A tryptophan on a helix of the target, an aminoglycoside phosphotransferase from Streptomyces, sits at the centre of the site covered by this 80-residue minibinder. Every structure and binding verdict here comes from computation rather than experiment.

Target sequence: MNDSAEQAHTADRLWREHRREPFPDSLRHGAFDGTDVWLLEWGMAGSLVRRLDHGGPLDAEDSALLRTGIDGLDRVIPGMGDGAAADYCRRLRRIAALAVGDTPAD

Starting binder: SKARFSFSELESKEPGIALFLVSEDPTLEKLIFAVDLDTKEATQITKEEALARLPAEQKPKDGLTAADKEALSKAAEAAQ

Predicted structure:
């Protein structure tokens, strides 16, 4: 199995697991270090559905949205330490990175 | 302006109502709309209103047509 097929399988599994996890209550209201993680995830959700549930290619707009989301997650994850909120964000970041990496060559 | 907006849809608790986050340009305020999927009427709402109308488990969707996205883009541009 090549790395691209393994990455696509991993992205699908993580996405299914993620959609069954409740959003961490500690991050639902307000902002963490100036970033509203709830809005950040919502901003990526459409692009993730199009790529991972519908199997469609990401266009440039979707890729940019996912990269913006990844940048935002990279701002907050180091300050979260260990715990459910950090695990949630790391999983989301991994899913987004895998989804954007599966984008056909432009 | 010719700003291009992106849309993310979440299914609300209310049948026939979907919630949309309009985001794209980092210089613009992120806007949230509740949209009646039958009439296509859109109402700007706050984050707290959106939280109250969403199920505990968020259900992302991609149900907008191109025409719907254009209409929401115009509404978001006007709200700036």

That tryptophan is Trp42, and the binder's strands surround it with Ser8, Leu10, Leu19, Leu21 and Ile32. The binder's first helix and the following loop cover the target's Trp38. Each mutant below alters the running best, initially the starting binder.

Binder Asp25 lies in a loop, with no lasting target contact. Does Asp25→Leu leave predicted binding increased, decreased or unchanged?

Prediction: Greatly increased, and this mutant becomes the running best. Leu25 rests against target Glu61, while binder Leu28 reaches target Thr68. Removing a negative charge near a glutamate plausibly helps, as may the added packing.

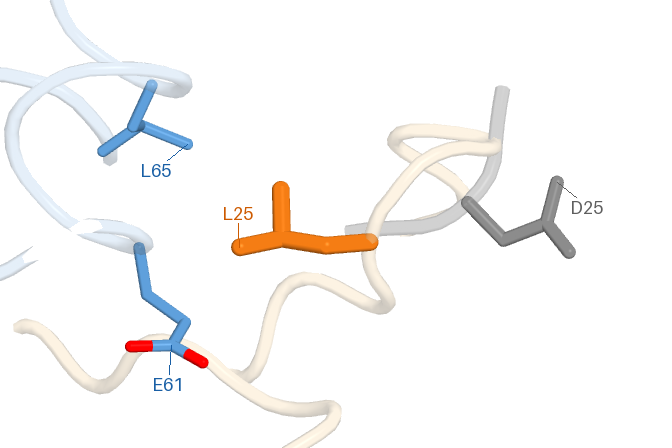
Asp25→Leu, with the old side chain gray, the new one orange, and target Glu61 and Leu65 blue. These views use one predicted model apiece and draw its polar contacts as dashes; some don't hold up in repeat predictions, and the text doesn't count them.

Leu10, in the binder's first strand, leans on target Trp42. Does Leu10→Pro give better predicted affinity than the running best has?

Prediction: No, poorer affinity. The contact disappears, the binder shifts, and its Phe7 and Ser8 lose backbone hydrogen bonds to the target. Proline, lacking an amide hydrogen, probably distorts the strand.

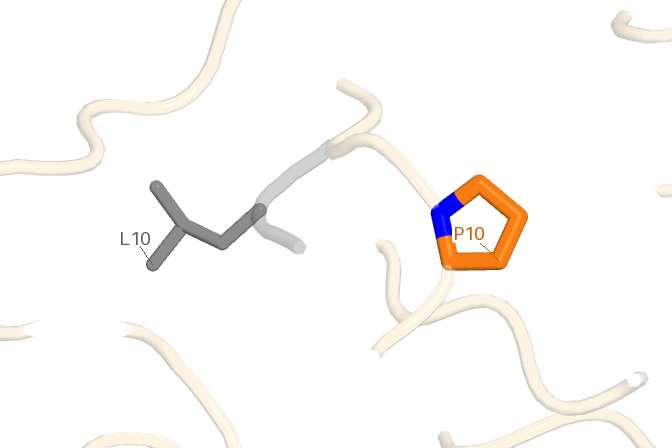
Leu10→Pro, with the old binder laid onto the new pose.

In the same strand, Ser8 hydrogen-bonds to the backbone of target Trp42 and Gly46. Does Ser8→Asn reduce predicted affinity?

Prediction: Yes, sharply. Asparagine keeps those bonds and touches target Ala45, but a further bond from its own backbone to Trp42 is lost. The larger side chain may fit poorly so close to the helix.

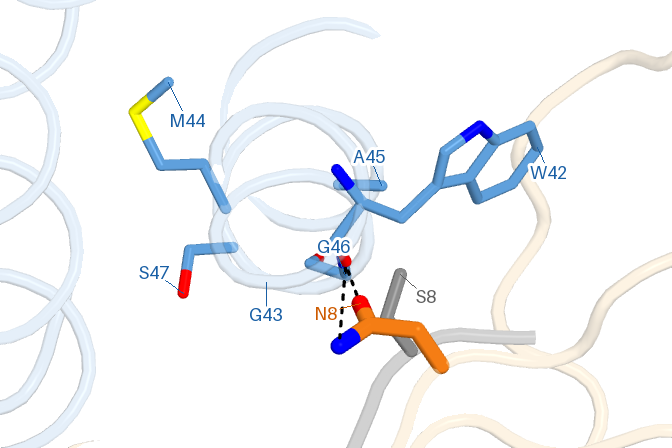
Ser8→Asn beside target Trp42, Ala45 and Gly46.

Binder Ser8 also nestles against target Trp42. Is it fair to expect Ser8→Tyr to outperform the running best in binding?

Prediction: No, it underperforms badly. The ring touches target Trp42, Ala45, Gly46 and Val49 but makes none of serine's hydrogen bonds. Added bulk apparently cannot replace a compact polar fit.

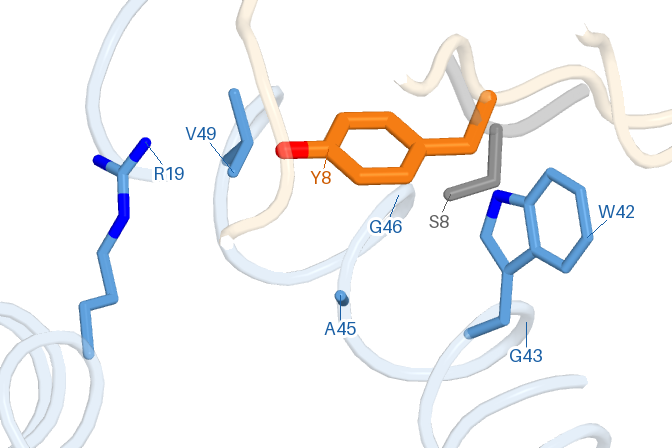
Ser8→Tyr beside target Trp42, Ala45, Gly46 and Val49.

Leu21, in the binder's second strand, presses on target Trp42. Does predicted binding rise, fall or hold with Leu21→Tyr?

Prediction: It falls steeply. Tyrosine retains that contact and adds target Leu39 and Gly43, so lost contacts are not the explanation. The ring may be too large for this space.

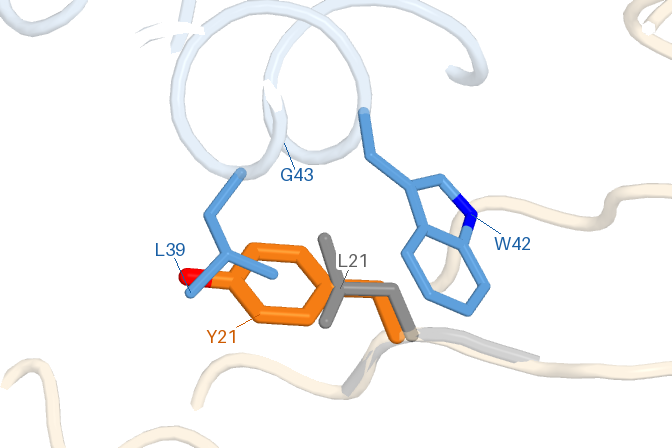
Leu21→Tyr with target Leu39, Trp42 and Gly43.

Binder Ile32 meets target Trp42 from the third strand. Does Ile32→Leu improve on the running best's modelled affinity?

Prediction: No, affinity is poorer. Leucine touches target Trp38 instead, and binder Ser8 and Gln58 each lose a hydrogen bond. Since the two side chains are equal in size, their branching likely matters.

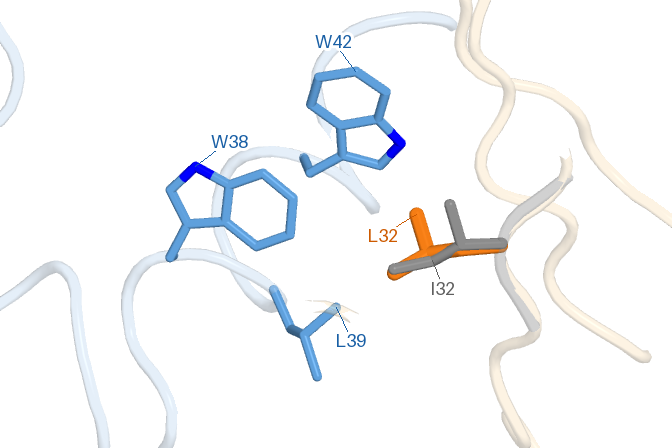
Ile32→Leu with target Trp38, Leu39 and Trp42.

Lys47, in the binder's first helix, forms a salt bridge with target Asp36, bonds to the backbone of Arg28 and lies against Trp38. Does Lys47→Ile reduce predicted affinity?

Prediction: No, it stays about the same, and lysine is retained. Isoleucine keeps only the Trp38 contact. New backbone hydrogen bonds from binder Pro55 and Ala56 may offset the losses.

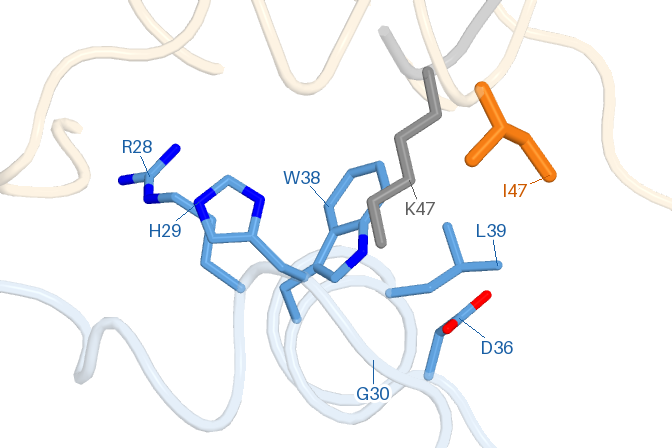
Lys47→Ile near target Arg28, Asp36 and Trp38.

With binder Lys47 still engaging those partners, should Lys47→Leu be expected to outperform the running best?

Prediction: No, it underperforms by a wide margin. Leucine only grazes target Asp36, Trp38 and Leu39. Isoleucine also gives up the salt bridge, so the difference may lie in looser packing on Trp38 and the absence of compensating backbone bonds.

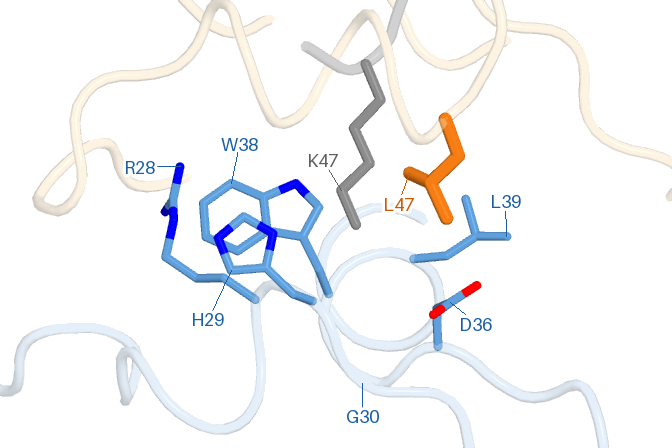
Lys47→Leu near target Asp36, Trp38 and Leu39.

Phe20, in the binder's second strand, only brushes target Trp42. Is computed binding increased, decreased or unchanged by Phe20→Leu?

Prediction: Decreased. Leucine makes equally little contact, but elsewhere binder Gln58 and Pro60 change partners. The cost may therefore be indirect.

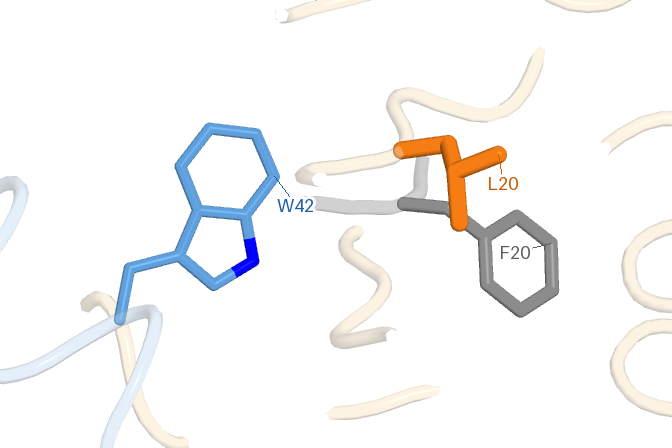
Phe20→Leu with target Trp42.

The binder's loop residue Asp62 forms a salt bridge with target Arg50 and touches His54. Does Asp62→Pro give better predicted affinity?

Prediction: No, poorer affinity. Proline hardly reaches target Val49 and His54, and the salt bridge is gone. Both the lost contacts and a stiffer loop could contribute.

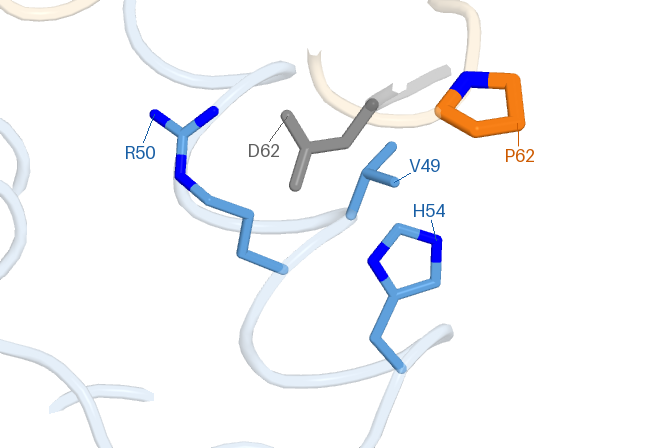
Asp62→Pro near target Val49, Arg50 and His54.

In the same loop, Pro60 rests on target Trp15 and Ala45. Does Pro60→Tyr reduce modelled affinity?

Prediction: No, it raises it greatly, and the substitution is carried forward. Tyrosine keeps both partners, reaches target Trp42 and hydrogen-bonds to target Glu41. Its ring seems to fill space that proline leaves open, while its hydroxyl suits a carboxylate neighbour.

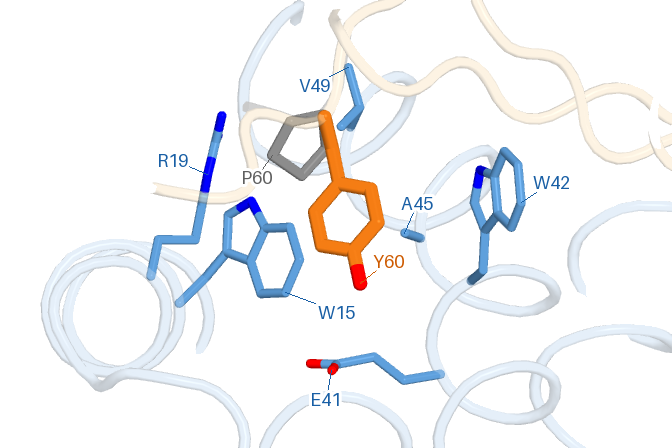
Pro60→Tyr among target Trp15, Glu41, Trp42 and Ala45.

Binder Phe20 still makes only glancing contact with target Trp42. Is it fair to expect Phe20→Asn to outperform the new running best?

Prediction: No, performance is on par, so phenylalanine stays. Contacts are unchanged. An aromatic ring appears dispensable here, though the contacts do not explain why asparagine is tolerated when leucine, in the earlier background, is not.

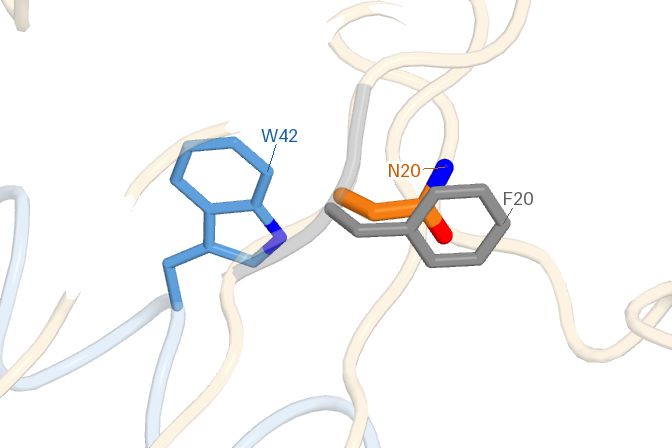
Phe20→Asn with target Trp42.

Binder Ser23 shares a strand with the peripheral Phe20 and has no regular target partner. Does Phe20→Val/Ser23→Ile increase predicted binding, decrease it or leave it unchanged?

Prediction: It increases, and both substitutions join the running best. Val20 still only skims target Trp42, whereas Ile23 settles against target Gly43 and Leu65. That nonpolar contact is a plausible cause, but neither substitution is tested alone.

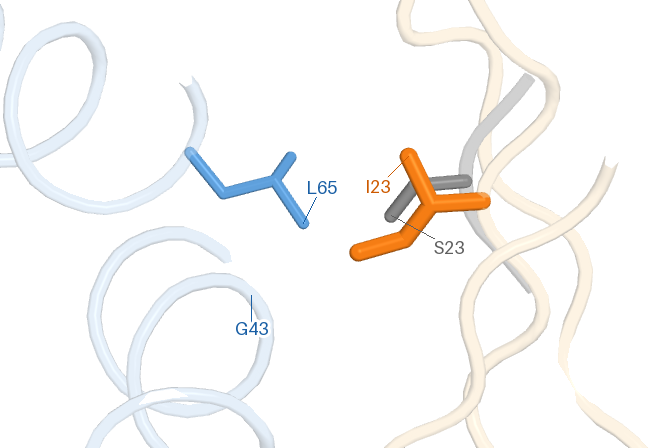
Ser23→Ile with target Gly43 and Leu65.

Binder Asp62 now touches and hydrogen-bonds to target His54. Does Asp62→Ser give better computed affinity than the running best has?

Prediction: No, about equal affinity, and aspartate stays. Serine scarcely meets target Val49 and His54, suggesting that the hydrogen bond contributes little.

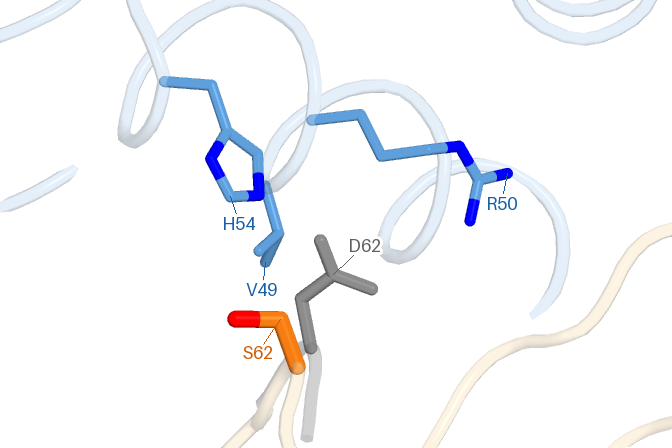
Asp62→Ser near target Val49, Arg50 and His54.

From the binder's loop, Gln58 hydrogen-bonds to target Trp38. Does Gln58→Leu reduce predicted affinity?

Prediction: Yes, it reduces it. Leucine's side chain cannot make that bond and leans on target Phe23 instead, apparently an unequal trade.

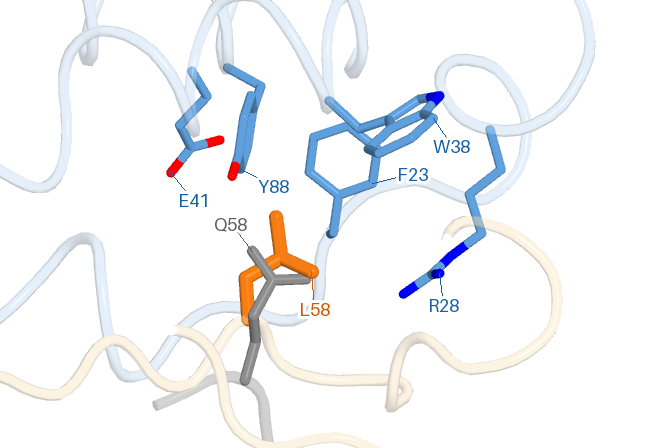
Gln58→Leu near target Phe23 and Trp38.

Binder Leu10 touches target Trp42, while binder Gln58 bonds to target Trp38. Should Leu10→Tyr/Gln58→Tyr be expected to outperform the running best?

Prediction: No, it underperforms. Tyr10 stays on Trp42, but Tyr58 loses the hydrogen bond and only grazes target Arg19. Binder Tyr60 also slips off Trp42. Either substitution could be responsible.

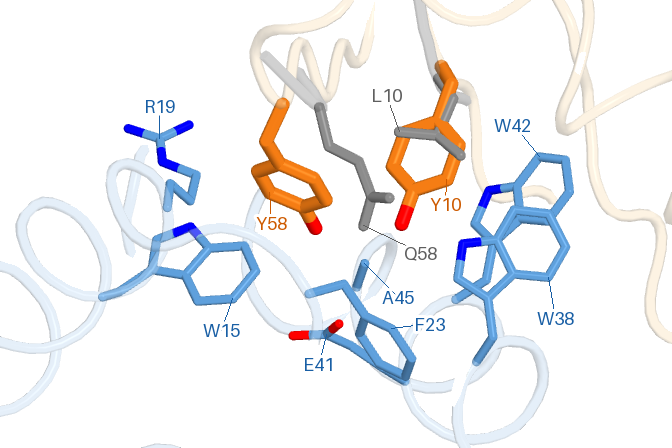
Leu10→Tyr/Gln58→Tyr with target Arg19, Trp38 and Trp42.

In the binder's loop, Lys61 brushes target Val49 and Asp62 bonds to target His54. Does predicted binding rise, fall or hold with Lys61→Ser/Asp62→Tyr?

Prediction: It roughly holds, and the running best stands. Ser61 has no lasting contact, while Tyr62 lies across target Val49, Arg50 and His54. The new packing may simply balance what is lost.

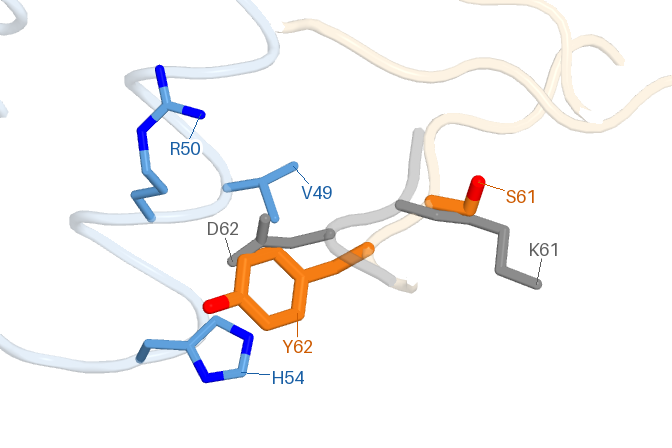
Lys61→Ser/Asp62→Tyr near target Val49, Arg50 and His54.

The best design overall carries Phe20→Val/Ser23→Ile/Asp25→Leu/Pro60→Tyr. It ranks far above the start in predicted binding, and its interface is modelled with confidence.

Final binder: SKARFSFSELESKEPGIALVLVIELPTLEKLIFAVDLDTKEATQITKEEALARLPAEQKYKDGLTAADKEALSKAAEAAQ

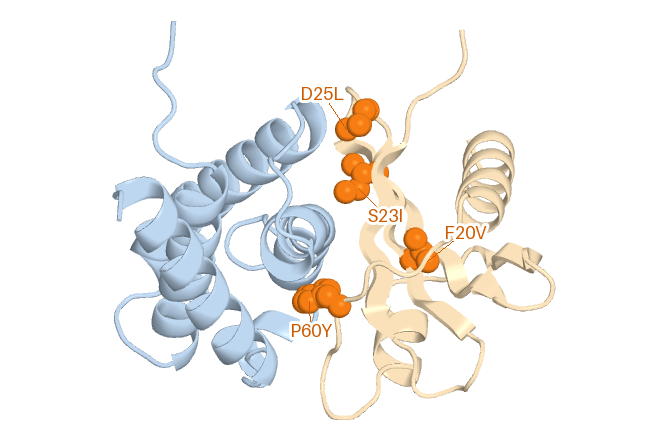
The final complex, with the target pale blue, the binder pale orange, and side chains that differ from the start as orange spheres.

The predictions favor a binder that encloses target Trp42 with a small hydrogen-bonding serine at position 8 and aliphatic side chains at 10, 19, 21 and 32. Around target Trp38, they favor glutamine at binder position 58 for its hydrogen bond, and lysine or isoleucine at 47. They reward a tyrosine at 60 that spans target Trp15, Glu41 and Trp42, and a leucine rather than an acid at 25, beside target Glu61. Isoleucine at 23, facing target Leu65, is favored in company with valine at 20.

Binder positions 20 and 62 accept some variety, though leucine at 20 and proline at 62 fare worse. The predictions also argue against proline at 10, larger residues at 8 or 21, and leucine at 32, 47 or 58. On this surface, the shape of a side chain and the hydrogen bonds it preserves appear to matter more than how much of the target it touches.